# A nanobody against an Ammoniphilus molybdopterin-binding domain protein

The surface this nanobody covers is a set of strands and neighboring loops, with charged and nonpolar side chains close together. It belongs to an oxidoreductase molybdopterin-binding domain-containing protein from an unclassified Ammoniphilus, and the sequence shown may be just one domain. Every structure and outcome here reflects a computer prediction, not a measurement.

Target: MDWKLCITDPSQEKRIISLEDMERWKDASVPVEDVVPGKQAEAVYLKKIFEELNIPMKNFTQAKVEAEDGFSQQVDRENLETSFLVYKQKGELLTKGFPARLYVPSAPDCLNVKSVVLIELN

Starting nanobody: QVQLQESGGGLVQPGGSLRLSCAASGFISSIRNVRWYRQAPGEEREFVAFILLKYDFTNYADSVKGRFTISRDNGKNTLYLQMNSLKPEDTAVYFCVAGLGGGGQSWGQGTQVTVSS

Residues are numbered sequentially along each chain, not by an antibody scheme. All swaps are in the nanobody, and each round is made on, and compared with, the best design so far.

## Round 1: p.Phe57Leu

Phe57 in CDR2 rests against target Lys4, Leu5, Cys6 and Ile16. What happens with leucine there?

The swap is expected to hurt badly, and the starting design stays. Leucine may fit this patch less well, but the variant has no reliable placement on the target to show why.

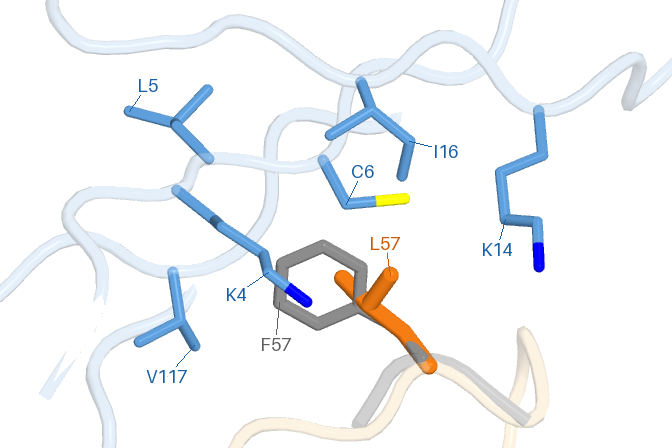
The p.Phe57Leu swap is overlaid on the earlier pose near target Lys4, Cys6 and Ile16, with the old side chain gray, the new one orange and target residues blue. Each close-up shows one of several predicted models, with close polar atoms joined by dashes; only those that persist from model to model count as bonds in the text.

## Round 2: p.Arg32Pro/p.Tyr55Ala/p.Leu100Thr

Arg32 in CDR1 forms a salt bridge with target Glu66, close to the like-charged Lys64. Tyr55 in CDR2 covers target Thr8, Leu118 and Glu120, hydrogen-bonding to Glu120 and, through backbone, Lys14. Leu100 in CDR3 shares a backbone hydrogen bond with target Asp69. How does changing all three fare?

It is expected to hurt greatly and is dropped. The pose becomes uncertain. Alanine may leave too much surface uncovered, or proline may constrain CDR1.

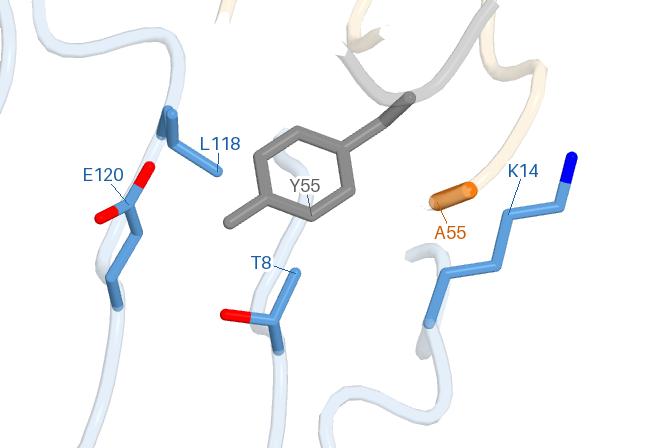
The p.Tyr55Ala swap appears with target Thr8, Lys14, Leu118 and Glu120.

## Round 3: p.Leu52Asp/p.Leu100Phe/p.Gly103Asn

Leu52 in CDR2 meets target Leu118. In CDR3, Leu100 bonds to target Asp69, and Gly103 grazes Asp69, Gly70 and Phe71. What do these replacements do?

Together they are expected to hurt severely, so none is kept. No dependable pose emerges. One plausible cost is putting aspartate's charge against a nonpolar leucine on an acidic face.

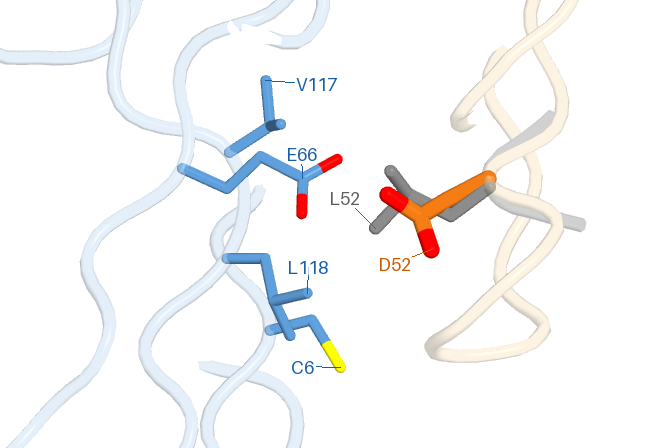
The p.Leu52Asp swap is overlaid on the earlier pose near target Glu66, Val117 and Leu118.

## Round 4: p.Phe50Tyr/p.Asn59Asp/p.Gly99Gln

In CDR2, Phe50 contacts target Val117, while Asn59 lies along target Met1, Asp2 and Lys4 and hydrogen-bonds to the Asp2 backbone. Gly99 in CDR3 skims target Asp69 and Gly70. Will more polar residues help or hurt?

The set is expected to hurt a great deal and is discarded. The nanobody's position is unresolved. Aspartate lacks asparagine's side-chain hydrogen-bond donor and could repel target Asp2, though the other swaps may contribute.

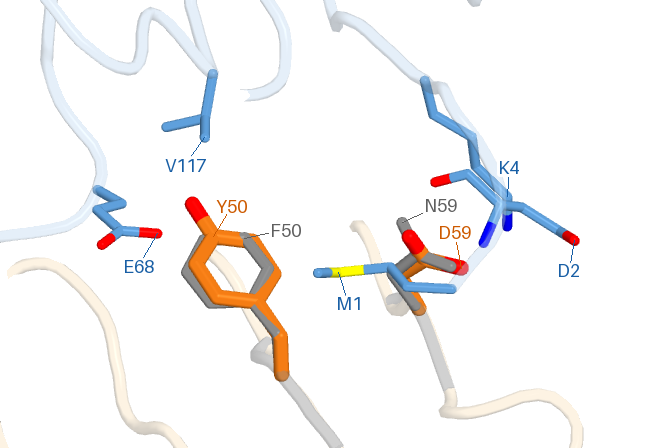
The p.Asn59Asp and p.Phe50Tyr swaps are overlaid on the earlier pose near target Asp2, Lys4 and Val117.

## Round 5: p.Lys54Arg/p.Gly99Leu/p.Gly101Ala

Lys54 in CDR2 forms a salt bridge with target Glu120. In CDR3, Gly99 brushes target Asp69 and Gly70, and Gly101 brushes Gly70. What follows from enlarging all three?

This is expected to hurt, and the starting design remains. There are no trustworthy contacts to inspect. Since arginine keeps the positive charge, lost glycine flexibility is one possible cause.

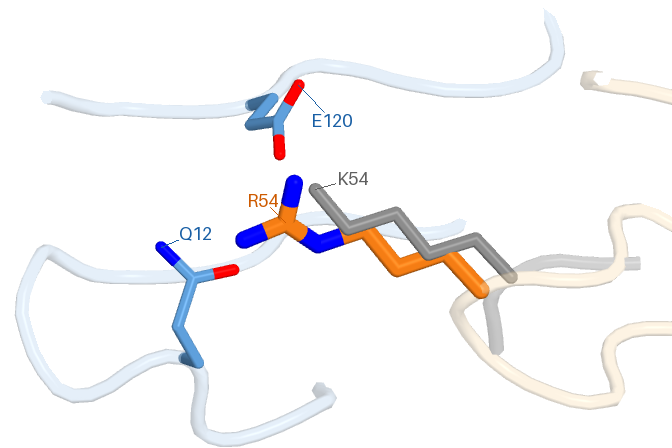
The p.Lys54Arg swap is shown with target Gln12 and Glu120.

## Round 6: p.Tyr55Glu/p.Phe57Tyr/p.Leu100His

Tyr55 spans target Thr8, Leu118 and Glu120, Phe57 sits over target Cys6 and Ile16, and Leu100 bonds to the target's Asp69 backbone. How does this trio perform?

It is expected to hurt heavily and is set aside. No convincing complex forms in the prediction. Glutamate at 55 would trade a broad ring for a negative charge beside target Glu120, a likely mismatch.

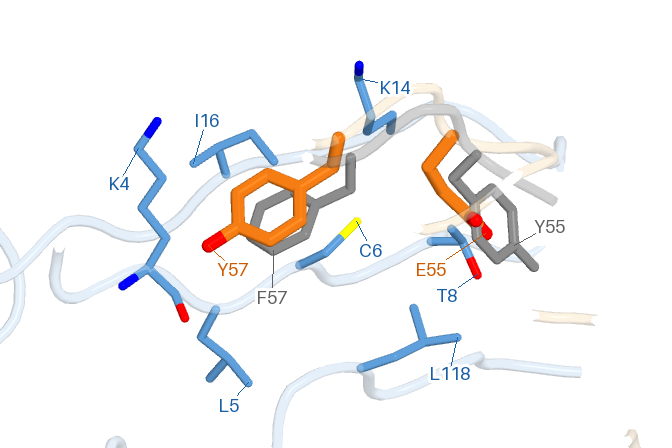
The p.Tyr55Glu and p.Phe57Tyr swaps appear with target Cys6, Thr8, Lys14, Ile16 and Leu118.

## Round 7: p.Tyr55His/p.Phe57Ile/p.Leu100Arg

Again the swaps replace Tyr55 over target Leu118, Phe57 over target Ile16 and Leu100 beside target Asp69. What does this combination bring?

It too is expected to hurt badly, and nothing carries forward. The placement is unreliable. Histidine's smaller, more polar ring may cover too little, but the three effects cannot be separated.

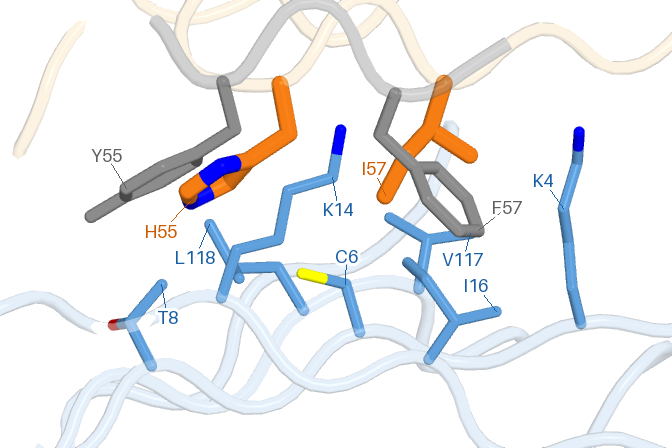
The p.Tyr55His and p.Phe57Ile swaps appear with target Cys6, Thr8, Ile16 and Leu118.

## Round 8: p.Tyr55Asn/p.Leu100Phe/p.Gly103Lys

Tyr55 both covers and hydrogen-bonds to target Glu120. Leu100 bonds to target Asp69, which Gly103 only just reaches. Which way does this set go?

It is expected to hurt greatly and is rejected. The pose is again in doubt. Asparagine can hydrogen-bond, but probably cannot replace the ring's contact with target Thr8 and Leu118.

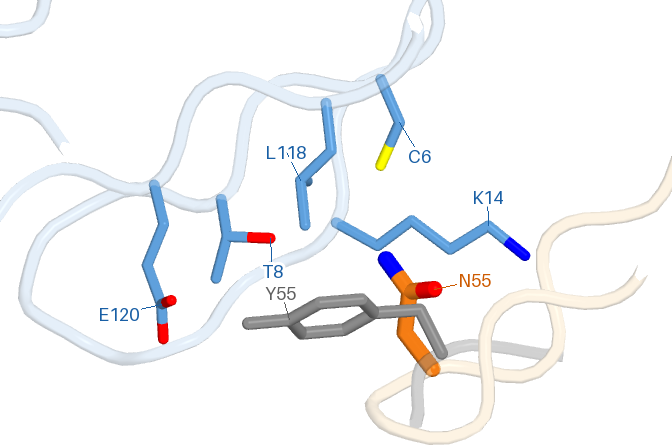
The p.Tyr55Asn swap is shown with target Thr8, Lys14, Leu118 and Glu120.

## Round 9: p.Arg35Lys/p.Tyr55Trp

Arg35 in CDR1 makes only glancing contact with target Glu68 and Asp69. Tyr55 lies across target Thr8, Leu118 and Glu120. What comes of lysine and tryptophan?

The pair is expected to help, and both enter the best design so far. Lys35 forms a salt bridge with target Glu68. Trp55 keeps the contacts with target Thr8 and Leu118 and the hydrogen bonds to Lys14 and Glu120, and now rests against Gln12 instead of Glu120. A better-placed charge, a broader ring or both could explain the gain.

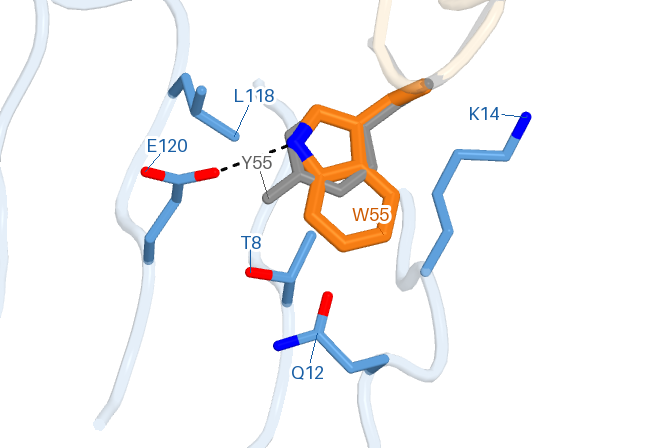
The p.Tyr55Trp swap appears with target Thr8, Gln12, Lys14, Leu118 and Glu120.

## Round 10: p.Lys35Arg/p.Trp55Arg/p.Gly101Asn

Lys35 pairs with target Glu68, Trp55 covers target Thr8, Gln12 and Leu118, and Gly101 grazes target Gly70. How do two arginines and an asparagine compare?

They are expected to hurt severely, so the round 9 design stands. No firm pose is found. Arginine at 55 complements target Glu120 in charge but may be a poor substitute for a large ring.

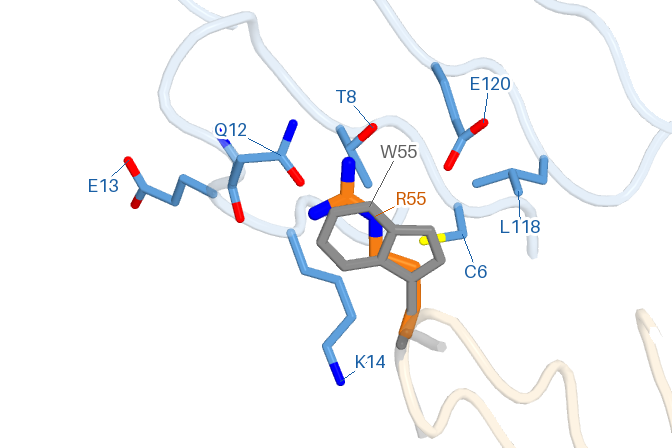
The p.Trp55Arg swap is overlaid on the earlier pose near target Thr8, Gln12, Leu118 and Glu120.

## Round 11: p.Asn33Gln/p.Phe57Leu/p.Gly99Val

Asn33 in CDR1 hydrogen-bonds to the target's Glu68 backbone. Phe57 contacts target Lys4, Leu5, Cys6 and Ile16, and Gly99 lightly touches target Asp69. What is the net effect?

The set is expected to hurt and is not kept. Gln33 bonds instead to target Glu66 and the Ala67 backbone, Val99 meets target Asp69, and Leu57 retains only target Cys6 and Ile16.

Elsewhere, Lys35 gains a bond to the target's Glu68 backbone, and Trp55 settles against target Lys14. However, Phe50 loses target Val117, Leu52 loses target Leu118, and Asn59 loses target Lys4. Looser nonpolar packing probably outweighs the additions.

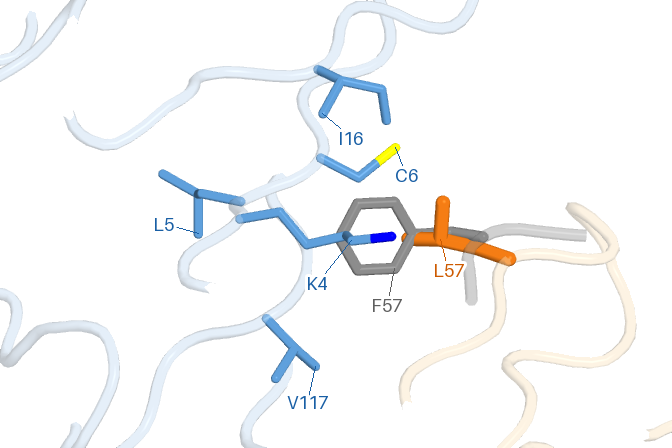
The p.Phe57Leu swap is shown with target Lys4, Leu5, Cys6, Ile16 and Val117.

## Round 12: p.Phe57Tyr/p.Asn59Tyr

Phe57 sits over the target's Lys4 to Cys6 stretch and Ile16, while Asn59 hydrogen-bonds to the target's Asp2 backbone. How do two tyrosines fare?

They are expected to hurt a great deal and are dropped. The prediction cannot place the nanobody with assurance. Extra bulk may crowd the start of the target chain and disrupt Asn59's bond.

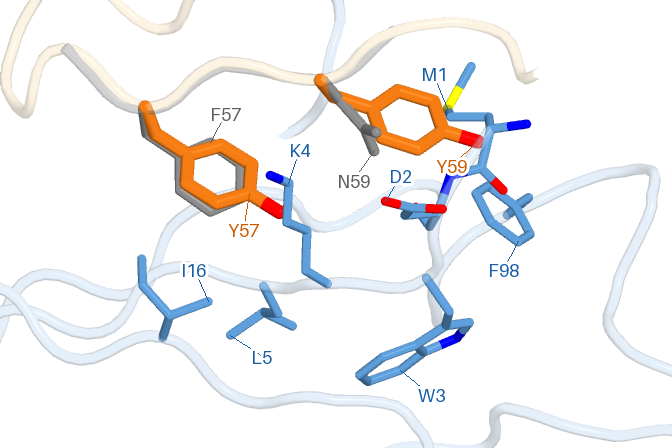
The p.Phe57Tyr and p.Asn59Tyr swaps are overlaid on the earlier pose near target Met1, Asp2, Lys4 and Ile16.

## Round 13: p.Gly103Met/p.Gln105Arg

Both CDR3 residues sit at the margin: Gly103 skims target Asp69, Gly70 and Phe71, and Gln105 skims Asp69. What do longer side chains do here?

The pair is expected to hurt badly and is discarded. No clear pose remains, and the light original contacts do not explain so large a loss. The loop's shape may depend on Gly103.

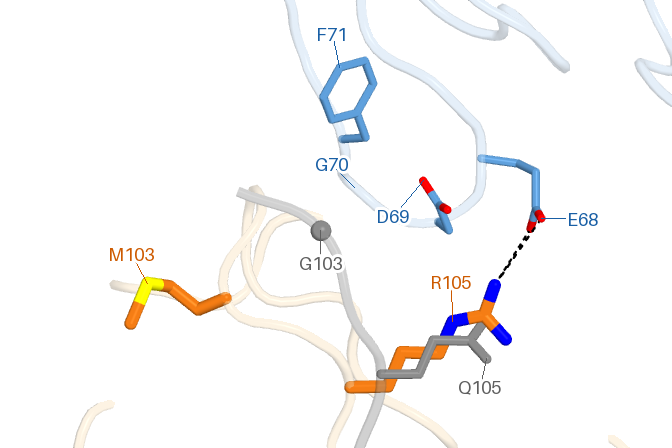
The p.Gln105Arg and p.Gly103Met swaps appear with target Glu68, Asp69, Gly70 and Phe71.

## Round 14: p.Arg32Pro/p.Thr58Met/p.Asn59Ile

Arg32 now forms salt bridges with target Glu66 and Glu120. In CDR2, Thr58 has a backbone hydrogen bond to target Lys4, and Asn59 bonds to the target's Asp2 backbone. Will nonpolar replacements help or hurt?

They are expected to hurt greatly, and none is retained. The arrangement becomes uncertain. Isoleucine cannot make a side-chain hydrogen bond, and proline may distort CDR1.

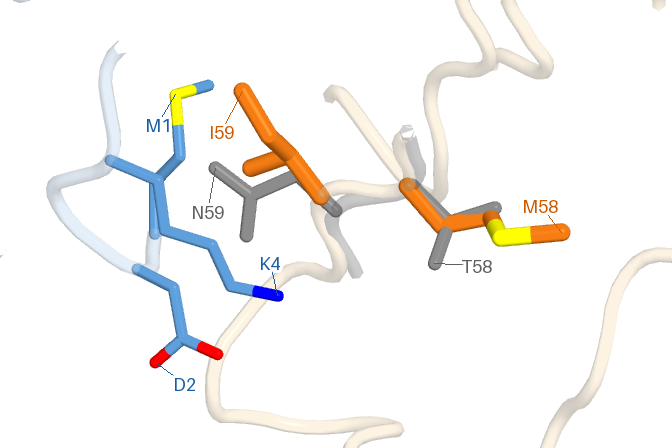
The p.Asn59Ile and p.Thr58Met swaps are shown with target Met1, Asp2 and Lys4.

## Round 15: p.Asn33His/p.Phe57Leu/p.Gly103Asn

Asn33 bonds to the target's Glu68 backbone, Phe57 covers target Cys6 and Ile16, and Gly103 lies lightly against target Asp69 to Phe71. How does this set compare?

It is expected to hurt heavily, leaving the round 9 design in place. No credible pose is available. Leucine at 57 is a suspect because it fares poorly alone in round 1.

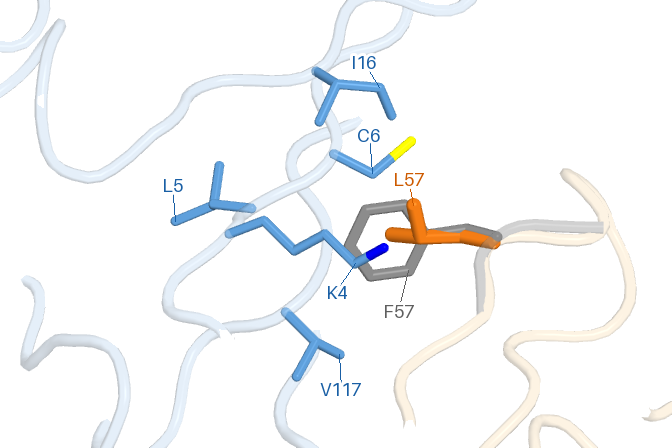
The p.Phe57Leu swap is overlaid on the earlier pose near target Lys4, Cys6 and Ile16.

## Round 16: p.Arg32Asn

Arg32 pairs with target Glu66 and Glu120 while sitting close to target Lys64. What happens with a short, neutral amide?

The swap is expected to help greatly and joins the best design so far. Asn32 contacts target Glu66 and Gly70 and hydrogen-bonds to the Gly70 backbone. Asn33 gains a bond to target Glu66, and Gly101 gains a backbone-to-backbone bond with target Ser72. Trp55 rests against target Glu120 but loses its hydrogen bond there.

Relieving the repulsion from target Lys64 and letting the loops settle probably outweighs the lost salt bridges.

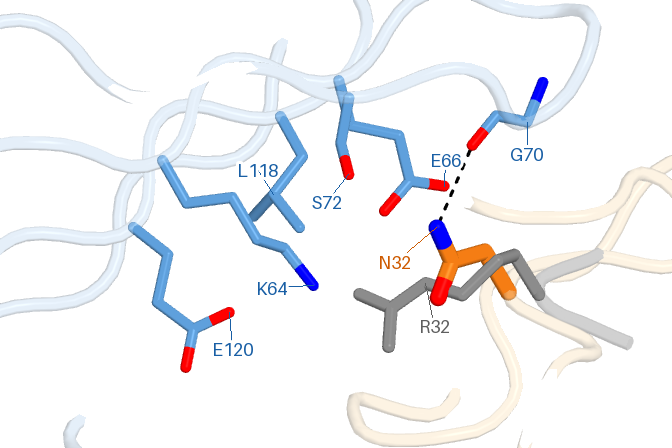
The p.Arg32Asn swap appears with target Lys64, Glu66, Gly70, Ser72 and Glu120.

## Round 17: p.Leu100Gln

Leu100 now only brushes target Asp69, Gly70 and Phe71. What difference does glutamine make?

It is expected to leave things essentially unchanged, so the round 16 design stays. Gln100 forms a backbone-to-backbone hydrogen bond with target Phe71. That bond does not use the side chain, which may be why the swap matters so little.

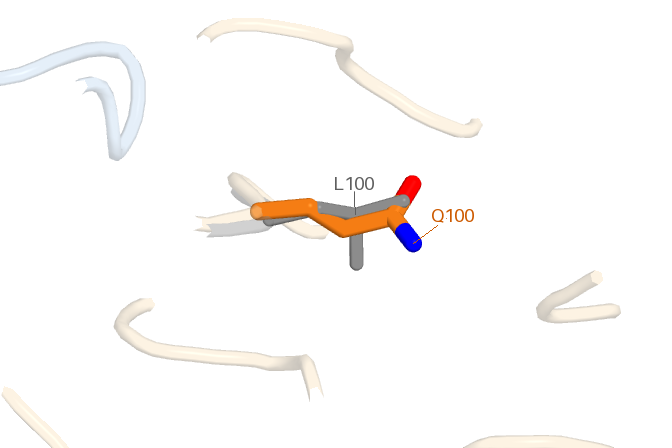
The p.Leu100Gln swap is shown with no target residue close enough to draw.

## Round 18: p.Phe57Val/p.Leu100Gln/p.Gly104Arg

Phe57 lies against target Lys4, Leu5, Cys6 and Ile16. Leu100 grazes target Asp69 to Phe71, and its CDR3 neighbor Gly104 grazes Asp69. How does this combination fare?

It is expected to help, and all three swaps are kept. Val57 holds target Cys6 and Ile16, giving up Lys4 and Leu5 for Lys14. Gln100 bonds to the target's Phe71 backbone, while Arg104 stays marginal to target Asp69. Trp55 regains its hydrogen bond to target Glu120, and Asn33 loses its bond to target Glu66.

Glutamine alone is neutral, which points toward the other swaps or the combination. Valine's compact, branched shape may fit where leucine does not, or arginine may suit the acidic surroundings. The contacts do not settle it.

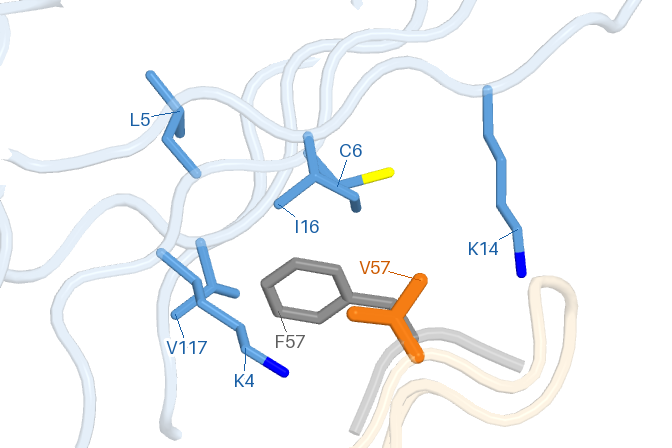
The p.Phe57Val swap appears with target Lys4, Leu5, Cys6, Lys14, Ile16 and Val117.

## The resulting design

The best design overall comes from round 18 and carries p.Arg32Asn/p.Arg35Lys/p.Tyr55Trp/p.Phe57Val/p.Leu100Gln/p.Gly104Arg. It is predicted to be far better than the start, with a confidently modelled interface.

Final nanobody: QVQLQESGGGLVQPGGSLRLSCAASGFISSINNVKWYRQAPGEEREFVAFILLKWDVTNYADSVKGRFTISRDNGKNTLYLQMNSLKPEDTAVYFCVAGQGGGRQSWGQGTQVTVSS

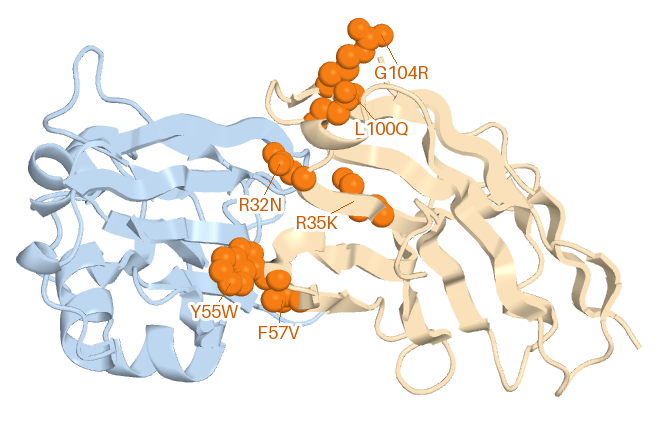
The whole final complex shows the target in pale blue and the nanobody in pale orange, with side chains that differ from the start as orange spheres.

## What this target wants

The predictions favor a nonpolar CDR2 center. Nanobody Phe50 and Leu52 cover target Val117 and Leu118, and a large aromatic residue at 55 spans target Thr8 and Leu118 while hydrogen-bonding to Glu120. Position 57 covers target Cys6 and Ile16, and shape seems to matter more than size: phenylalanine and valine appear in favored designs, while leucine, isoleucine and tyrosine do not.

Around that center, the predictions favor well-placed polar groups. Asparagine at nanobody position 32 has the clearest individual support, bonding to the target's Gly70 backbone without bringing a positive charge near Lys64. Nanobody Lys35, Lys54 and framework Lys65 pair with target Glu68, Glu120 and Asp2, respectively. Asn33 and Asn59 bond to target backbone, while Thr58, Gln100 and Gly101 use their own backbones to meet target Lys4, Phe71 and Ser72.

The predictions disfavor leucine at nanobody position 57. They also lean against small or charged residues at 55, aspartate at 52, proline at 32, and replacing Asn33, Asn59 or the glycines at 99, 101 and 103. These further cautions are less certain, because each comes from swaps made in combination.